# Substitutions in a nanobody against a DUF2325 protein

An arginine on a β-strand marks this site on the DUF2325 domain-containing protein from Bacillota. In the starting nanobody, CDR3 runs alongside that strand and meets the arginine with aspartates, while CDR1 and CDR2 lean against a neighbouring helix. All structures and binding outcomes here are predictions from modelled complexes, not measurements.

Target: MSVVIIGGHERMERIYKDTGKKHGCKVKVFTKMQGNLMKRIGNPDYIVTFTDVVSHKLLDMTMKISRKKNIPNLRCHNSSLQALENALMEVKSNAKVNSLKKNQI

Starting nanobody: QVQLVESGGGVVQPGRSLRLSCAASGSTSSILSMGWYRQAPGKQRELVASILIYLGETNYADSVKGRFTISRDNSKNTMYLQMNSLKPEDTAVYYCYAVPLFTNYDYDYDEDKYWGQGTQVTVSS

Folding the sequences together gives this model.
């Protein structure tokens, strides 16, 4: 399962990646606005966006990308490690439910 | 469209037990997780316990570990919080919550939960 993490503190980027790996996720992290963000984000299964520490440019572009590509985006007002772990648990549960519903066809 | 109704609150002496219930109705098949928050007067709301419906994983605040147990009825319509060895610092309004399935590009994890009305738990001599 692929997850893109948007926002949060720059010096937390390695910790965010490591936490995602602990939850069995392939993770990309963007804490700052970058050129060609649309391509850099790609087509992850989920986006998790920390809104407590994020530039307006990065947030606005992420929302446009998630809407355009129809990627579920979970917004969190807290960028702590515990908040990320909670968010990833909900993402995993969401993916499980979607898998179960698709198999009912 | 999920409705949550808490029950089981009350006034008890320190060291005693209470069992909170949360009955869910409506579109309950789309619920990812359920749990309990509490809010004491003058304090911020804090997570007490949660359970992932389809993964079965439970989580507890450090302050309640070993004393509180979250569980679900096999019918999937009622969640419980067993509160043992209650302390005065457990005094709060306890809120049941549910996290719905999200498929939208803009889901607010902090505001898009379903909430119950709250039930008062008071632990005093």
């Amino acid at each position: 399962m692929s997850v893109v993490i948007i926002g949060g503190h720059e010096r937390m980027e390695r910790i965010y990646k490591d936490t995602g790996k602990k939850h069995g996720c392939k993770v990309k992290v963007f804490t700052k606005m970058q050129g060609n963000l649309m391509k850099r984000i790609g087509n992850p299964d989920y986006i998790v966006t920390f809104t407590d520490v994020v530039s307006h440019k990065l947030l606005d572009m992420t929302m446009k990308i998630s809407r355009k590509k129809n990627i579920p985006n979970l917004r969190c007002h807290n960028s702590s490690l515990q908040a990320l772990e909670n968010a990833l648990m909900e993402v995993k549960s969401n993916a499980k439910v979607n898998s179960l519903k698709k198999n009912q066809i | 469209q999920v409705q949550l109704v808490e029950s089981g609150g009350g006034v008890v002496q320190p060291g005693r037990s209470l069992r909170l219930s949360c009955a869910a109705s409506g579109s309950t098949s789309s619920i990812l997780s359920m749990g309990w928050y509490r809010q004491a007067p003058g304090k911020q709301r804090e997570l007490v316990a949660s359970i992932l419906i389809y993964l079965g994983e439970t989580n507890y605040a450090d302050s309640v570990k070993g004393r509180f147990t979250i569980s679900r009825d096999n019918s999937k319509n009622t969640m419980y919080l067993q509160m043992n060895s209650l302390k005065p610092e457990d005094t709060a309004v306890y809120y049941c919550y549910a996290v719905p399935l999200f498929t939208n590009y803009d889901y607010d994890y902090d505001e898009d939960k379903y909430w119950g009305q709250g039930t008062q738990v008071t632990v005093s001599s």

Numbering is sequential along each chain and follows no antibody scheme. Substitutions are always in the binder, and each trial is compared with the parent sequence, the best design up to that point.

## Trial 1: L52→P/Y54→E/D106→W

Predicted binding after L52→P/Y54→E/D106→W improves. In CDR3, W106 gives up the aspartate's salt bridge to target R75 but keeps M63 and lies against N73 and R75, a surface that plausibly suits a broad ring. In CDR2, P52 and E54 mostly withdraw from target M89, V97 and L100. The pose shifts, and framework Y37 gains a hydrogen bond to target E90. No single substitution can take the credit, and all three enter the parent sequence.

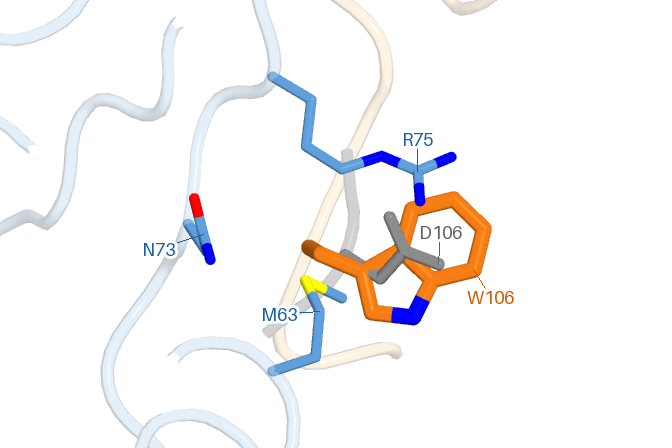
D106→W beside target M63, N73 and R75, with the old side chain gray, the new one orange and target residues blue. Dashes in these pictures mark polar contacts in a single prediction; some don't hold up in repeat predictions, and the text doesn't count them.

## Trial 2: E57→Y/Y105→T/Y107→Q

E57→Y/Y105→T/Y107→Q yields a far looser predicted binder, with no reliable pose. In the parent, E57 of CDR2 forms a salt bridge with target K92. In CDR3, Y105 rests on target S66 and R67, and Y107 covers L74 while its backbone pairs with N73 and R75. Losing a charge and both rings together may leave too little support.

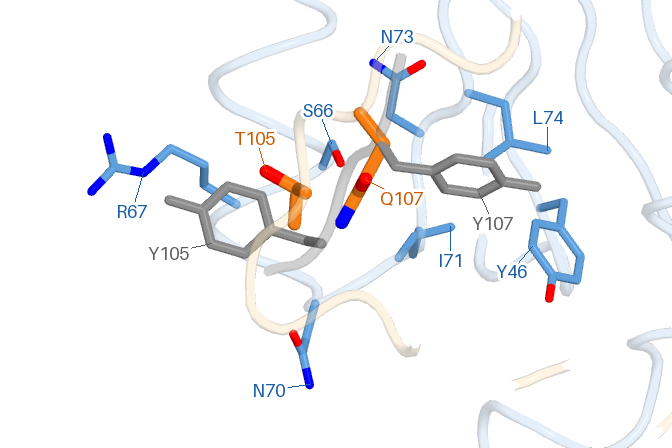
Y105→T/Y107→Q near target S66, R67, N73 and L74.

## Trial 3: L32→M/I51→L/F102→L

With L32→M/I51→L/F102→L, the parent sequence is about matched in predicted binding. M32 in CDR1 keeps the leucine's contacts with target N94 and V97, and position 51 grazes S93 either way. L102 in CDR3 only brushes V97 and S99, where the phenylalanine lay against P72 and V97. These hydrophobic exchanges seem tolerated here, but the parent stays.

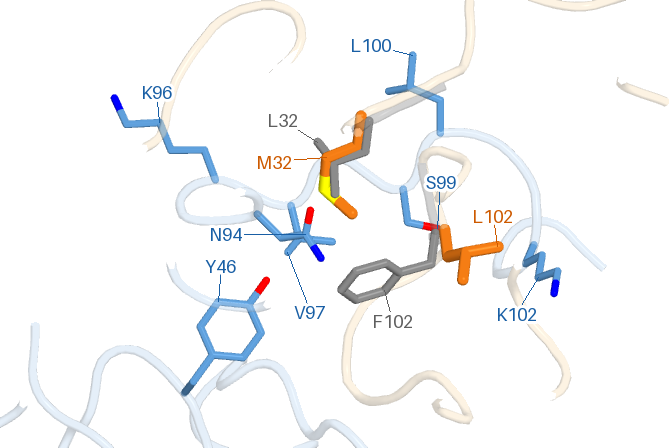
L32→M/F102→L near target N94, V97 and S99.

## Trial 4: S50→D/Y105→T/Y107→R

Compared with the parent sequence, S50→D/Y105→T/Y107→R produces much looser predicted binding, and the complex cannot be modelled with confidence. S50 in CDR2 had a hydrogen bond to target S93, where a charged aspartate may fit poorly. Both tyrosines are removed again, and arginine would bring positive charge close to target R75. The parent is kept.

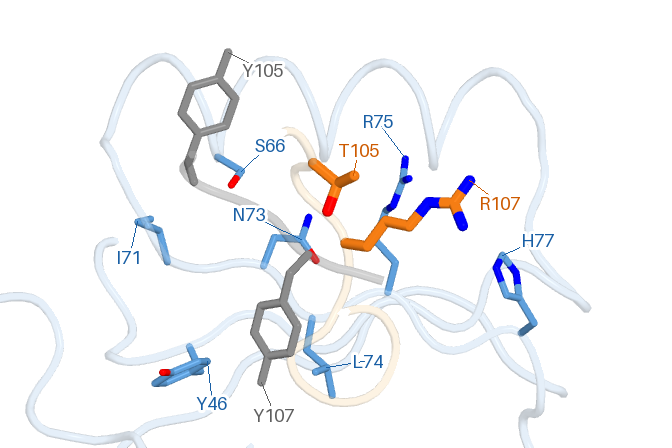
Y105→T/Y107→R laid onto the parent's pose, near target S66, N73, L74 and R75.

## Trial 5: K113→E

K113→E is predicted to impair binding severely, leaving no dependable pose. K113, late in CDR3, forms a salt bridge with target E90. Glutamate replaces that attraction with like charges facing each other. As this is the only substitution, the loss belongs to position 113, and the lysine stays.

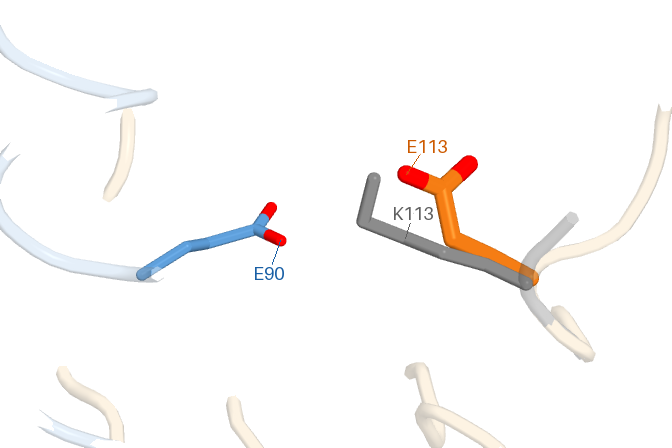
K113→E laid onto the parent's pose, beside target E90.

## Trial 6: S33→H/P52→N/Y107→Q

The binder is altered by S33→H/P52→N/Y107→Q, and its predicted grip loosens greatly. No credible pose emerges. The small S33 of CDR1 had fitted against target S93 and hydrogen-bonded to N94, while P52 only skimmed S93. Histidine may crowd that spot, and glutamine offers target L74 less nonpolar surface than tyrosine. The variant is dropped.

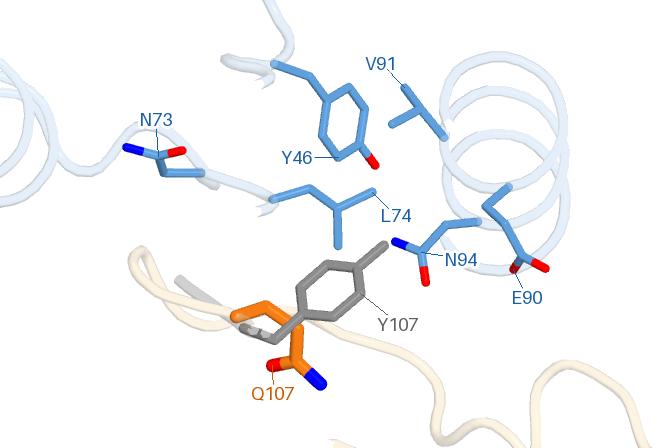
Y107→Q near target Y46, N73, L74 and E90.

## Trial 7: N59→F/N104→Q/Y105→W

Predicted binding after N59→F/N104→Q/Y105→W falls sharply, and the binder's placement becomes uncertain. N59 in CDR2 had hydrogen-bonded to target S93 and the backbone of M89, which a phenylalanine side chain cannot do. N104 had only a glancing contact with target K101. Tryptophan also enlarges the ring facing S66 and R67, so the cause is unresolved. The parent stands.

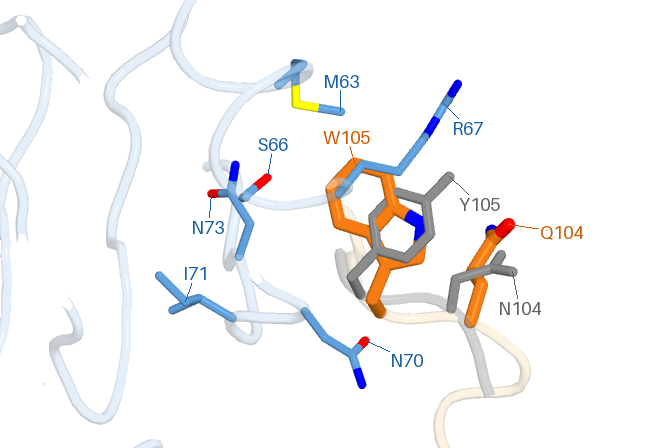
N104→Q/Y105→W near target M63, S66, R67 and N73.

## Trial 8: Y105→Q/D110→S/K113→Y

Y105→Q/D110→S/K113→Y yields a much looser predicted binder. Q105 keeps the backbone pairing with target N73 and the contact with R67, but trades S66 for a hydrogen bond to N70. S110 loses the aspartate's faint contact with H77. Y113 hydrogen-bonds to E90 without supplying a counter-charge. The new hydrogen bonds apparently cannot replace a ring and a salt bridge, so the parent is retained.

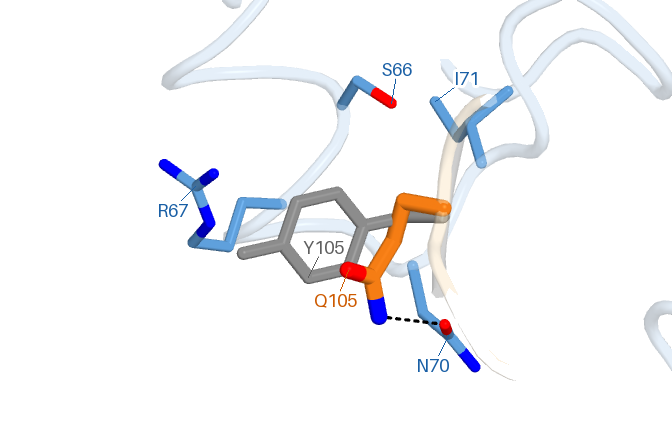
Y105→Q near target S66, R67, N70 and I71.

## Trial 9: L55→W/V99→L/D108→L

With L55→W/V99→L/D108→L, the parent sequence remains by far the better predicted binder, and the variant finds no trustworthy pose. Leucine at 108 removes a CDR3 salt bridge to target R75. The other substitutions add bulk where L55 met target K96 and V99 lightly touched E90 and N94. Lost charge pairing, crowding or both could be responsible.

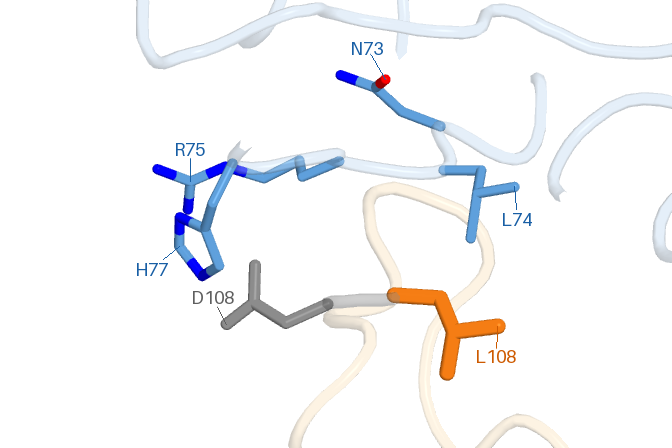
D108→L near target N73, L74, R75 and H77.

## Trial 10: Y109→F

Compared with the parent sequence, Y109→F produces tighter predicted binding. This CDR3 ring sits between the target's strand and helix, against L74, C76 and E90. Without its hydroxyl, it keeps those contacts and the backbone pairing with R75, leaves N86, and gains A87, V91 and closer packing with R75. The largely nonpolar pocket probably favors a ring with no polar tip to bury. Binder F102 also reaches target L74, and D108 hydrogen-bonds to H77. F109 is carried forward.

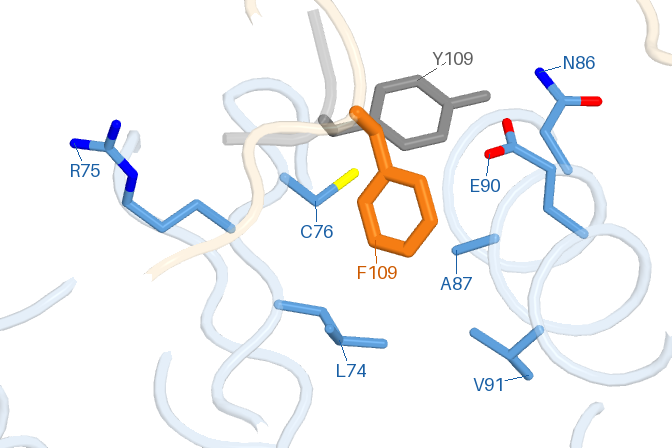
Y109→F among target L74, R75, C76, A87, E90 and V91.

## Trial 11: L32→Q/V99→Y/N104→D

L32→Q/V99→Y/N104→D is predicted to impair binding. Q32 leaves target K96 and V97 for N94, which the larger Y99 also contacts. Position 104 has no lasting contact before or after. Binder F102 loses target L74 and V97, suggesting that the changes disturb nearby hydrophobic packing. The variant is set aside.

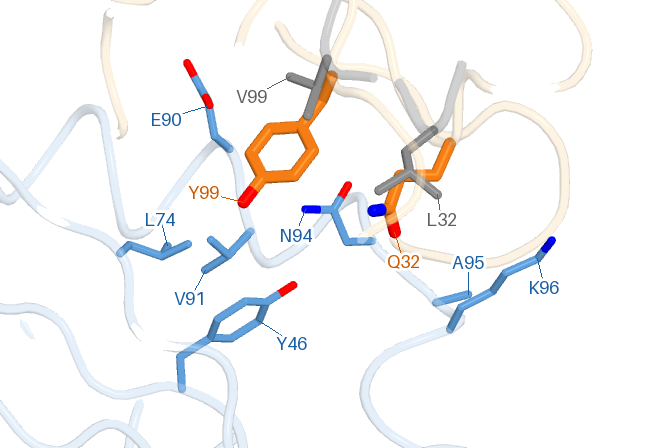
L32→Q/V99→Y near target E90, N94 and K96.

## Trial 12: L55→I/L101→M/D112→Y

The binder is altered by L55→I/L101→M/D112→Y, and its predicted grip tightens. I55 in CDR2 remains a marginal contact near target S93 and A95. M101 in CDR3 touches target Q104 in place of L100, and position 112 stays off the target. These contacts explain little. The gain may be indirect, since binder F102 now meets target Y46 and P72, and E57 recovers a salt bridge to K92 that it lost in trial 10. All three substitutions join the parent sequence.

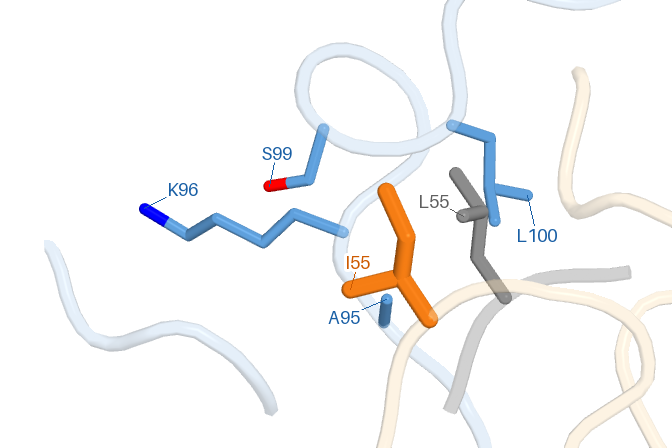
L55→I near target A95, K96, S99 and L100.

## Trial 13: V99→R/M101→L/F102→L

Predicted binding after V99→R/M101→L/F102→L is reduced, although R99 forms a salt bridge with target E90 in place of valine's contact with N94. L101 loses Q104. F102 had spanned target Y46, P72, L74, N94 and V97, but leucine retains only P72. Binder Y37 also loses its hydrogen bond to E90. The added charge pair seems insufficient to cover these losses, and the parent stays.

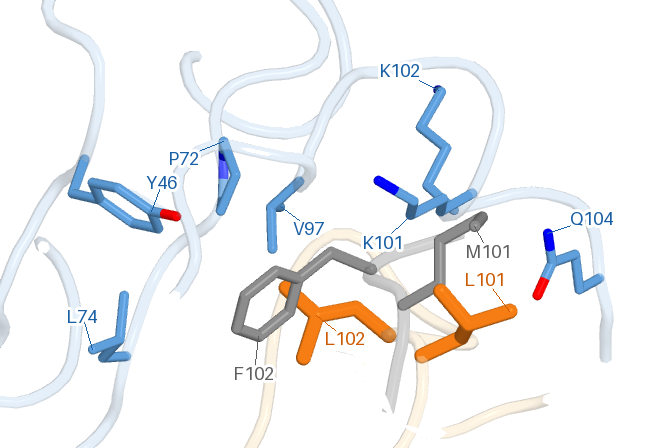
M101→L/F102→L near target Y46, P72, L74, V97 and Q104.

## Trial 14: L32→F/S33→A/Y105→V

L32→F/S33→A/Y105→V yields a far looser predicted binder. F32 moves from target N94 and L100 to V97, and A33 lacks the hydroxyl that bonded to N94. V105 keeps R67 and the backbone pairing with N73 but exchanges S66 for N70. Binder E57 also loses its backbone bond to target K92, so the damage appears to extend across all three loops. Nothing is kept.

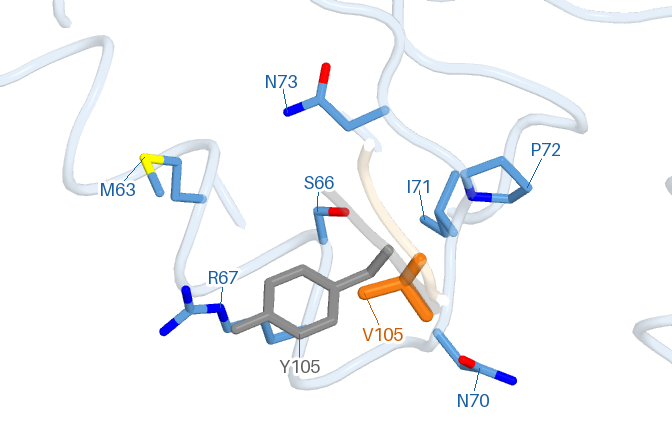
Y105→V near target S66, R67, N70 and N73.

## Trial 15: S29→G/S50→T/F102→L

With S29→G/S50→T/F102→L, the parent sequence remains the better predicted binder. Position 29 in CDR1 stays clear of the target, and T50 preserves the hydrogen bond to target S93 while adding M89. L102 holds only V97. Leucine was tolerated in trial 3, when the phenylalanine had fewer partners. It may cost more now that the ring is well seated, though no trial tests it alone.

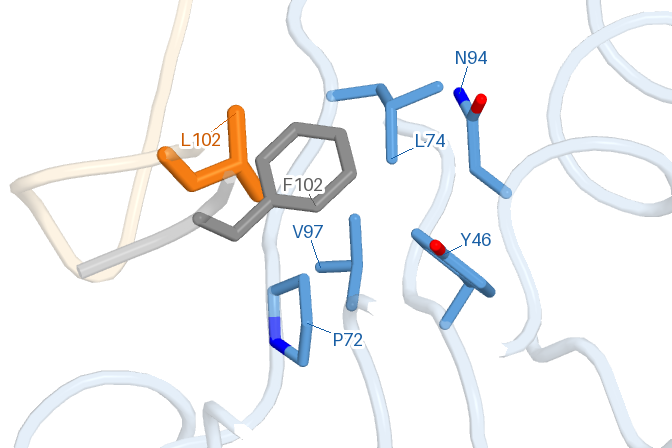
F102→L near target Y46, P72, L74, N94 and V97.

## Trial 16: Y97→N/V99→Y/D108→E

Compared with the parent sequence, Y97→N/V99→Y/D108→E produces far looser predicted binding and no convincing pose. At the base of CDR3, Y97 had rested against target E90 and V99 against N94. The first shrinks and the second grows. E108 keeps the aspartate's charge but may be too long for its hydrogen bond to target H77. The parent is unchanged.

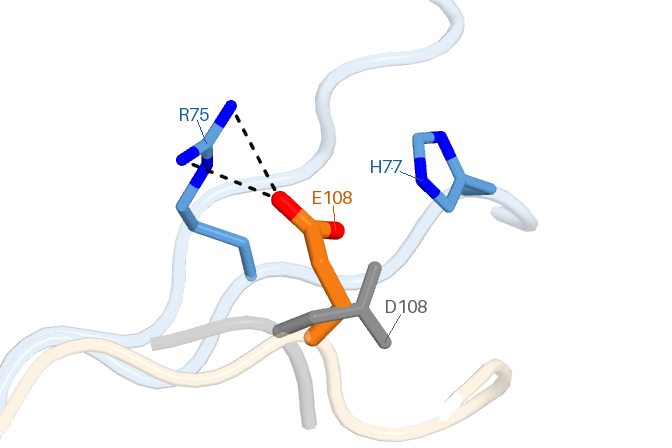
D108→E beside target R75 and H77.

## Trial 17: S30→T/I51→F/Y107→A

S30→T/I51→F/Y107→A is predicted to impair binding. Position 30 remains away from the target, and 51 still just brushes S93. A107 keeps the backbone pairing with target N73 and R75 but loses the ring's contacts with P72 and L74. Binder F102 and W106 shed contacts too. Backbone pairing seems to need side-chain packing behind it, and the parent is kept.

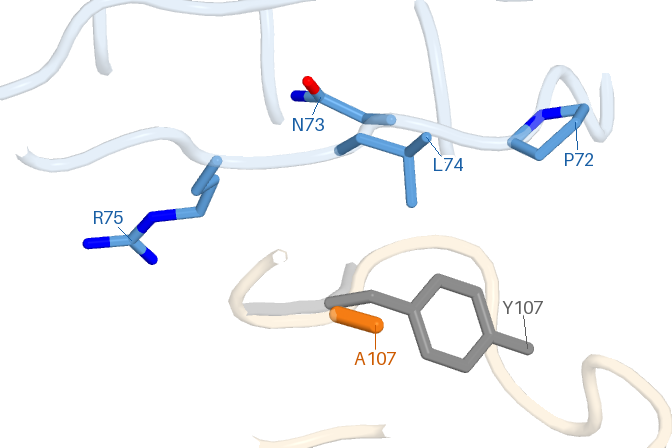
Y107→A near target P72, N73, L74 and R75.

## Trial 18: Y105→R

The binder is altered by Y105→R, and its predicted grip loosens. The tyrosine lay on target S66 and R67 and paired its backbone with N73. Arginine makes no persistent contact, perhaps because R67 repels it. Binder F102 also loses target Y46, P72 and L74, so this lone substitution appears to unsettle the surrounding loop. The tyrosine stays.

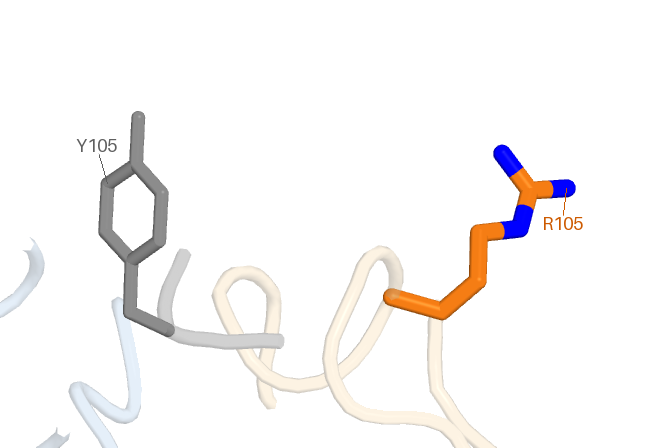
Y105→R with the parent laid onto the new pose, and no target residue close enough to draw.

## Trial 19: I51→T/Y97→L/Y105→W

Predicted binding after I51→T/Y97→L/Y105→W is greatly reduced. W105 keeps the tyrosine's contacts and adds target M63, while T51 grazes S93 as before, so neither clearly explains the drop. L97 nearly lets go of target E90, and binder Y37 loses its hydrogen bond to that residue. Weaker support around E90 is a plausible cause. The parent stands.

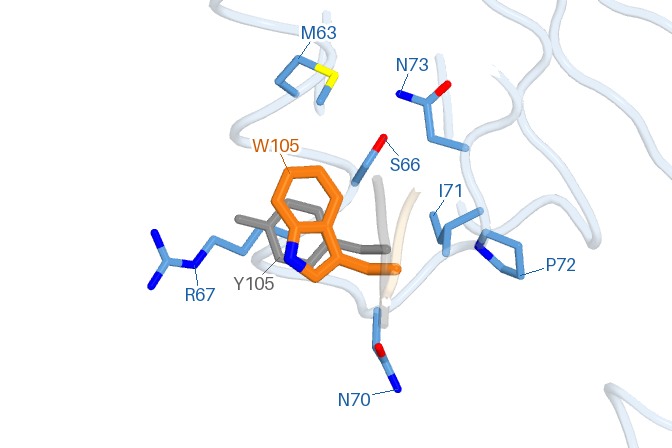
Y105→W near target M63, S66, R67 and N73.

## The final design

The best design is the one from trial 12, carrying L52→P/Y54→E/L55→I/L101→M/D106→W/Y109→F/D112→Y. It is predicted to bind far better than the starting nanobody, and its interface is modelled with confidence.

Final nanobody: QVQLVESGGGVVQPGRSLRLSCAASGSTSSILSMGWYRQAPGKQRELVASIPIEIGETNYADSVKGRFTISRDNSKNTMYLQMNSLKPEDTAVYYCYAVPMFTNYWYDFDEYKYWGQGTQVTVSS

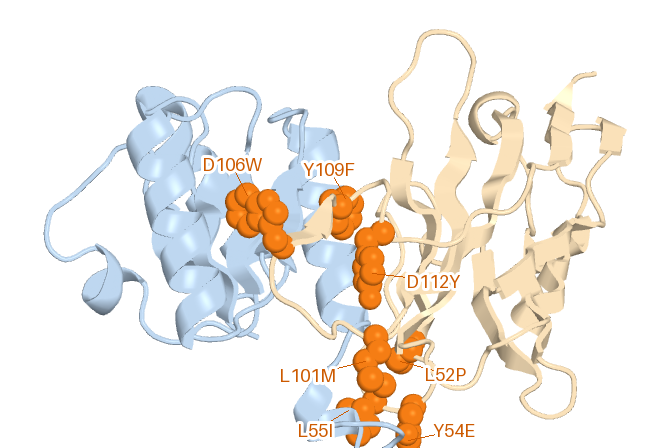
The whole final complex, with the target pale blue, the binder pale orange and side chains that differ from the start as orange spheres.

## What this target wants from a binder

The predictions favor a CDR3 whose backbone pairs with target N73 and R75 through positions 105, 107 and 109, supported by aromatic side chains. The clearest preferences are phenylalanine over tyrosine at 109, in the pocket by L74, C76 and A87, and tyrosine over arginine at 105, facing S66 and R67. Grouped substitutions also support Y107 over P72 and L74, F102 between Y46 and V97, and W106 against M63 and R75.

Target E90 favors a positive partner at binder position 113, with Y37 and Y97 alongside. Short polar side chains at binder positions 33, 50 and 59 supply hydrogen bonds to target S93 and N94. Binder E57 pairs with target K92, and D108 with H77. Framework residues 44 to 47 add contacts around target Q82 and N86, and D62 pairs with K22, though none of these was varied.

The predictions argue against negative charge at 113, positive charge at 105 and, less directly, loss of the rings at 97 and 107, loss of a well-seated ring at 102, or added bulk at 99. They favor keeping backbone pairing and packing together, since a new hydrogen bond or salt bridge does not rescue the variants here that give up an aromatic contact along the strand.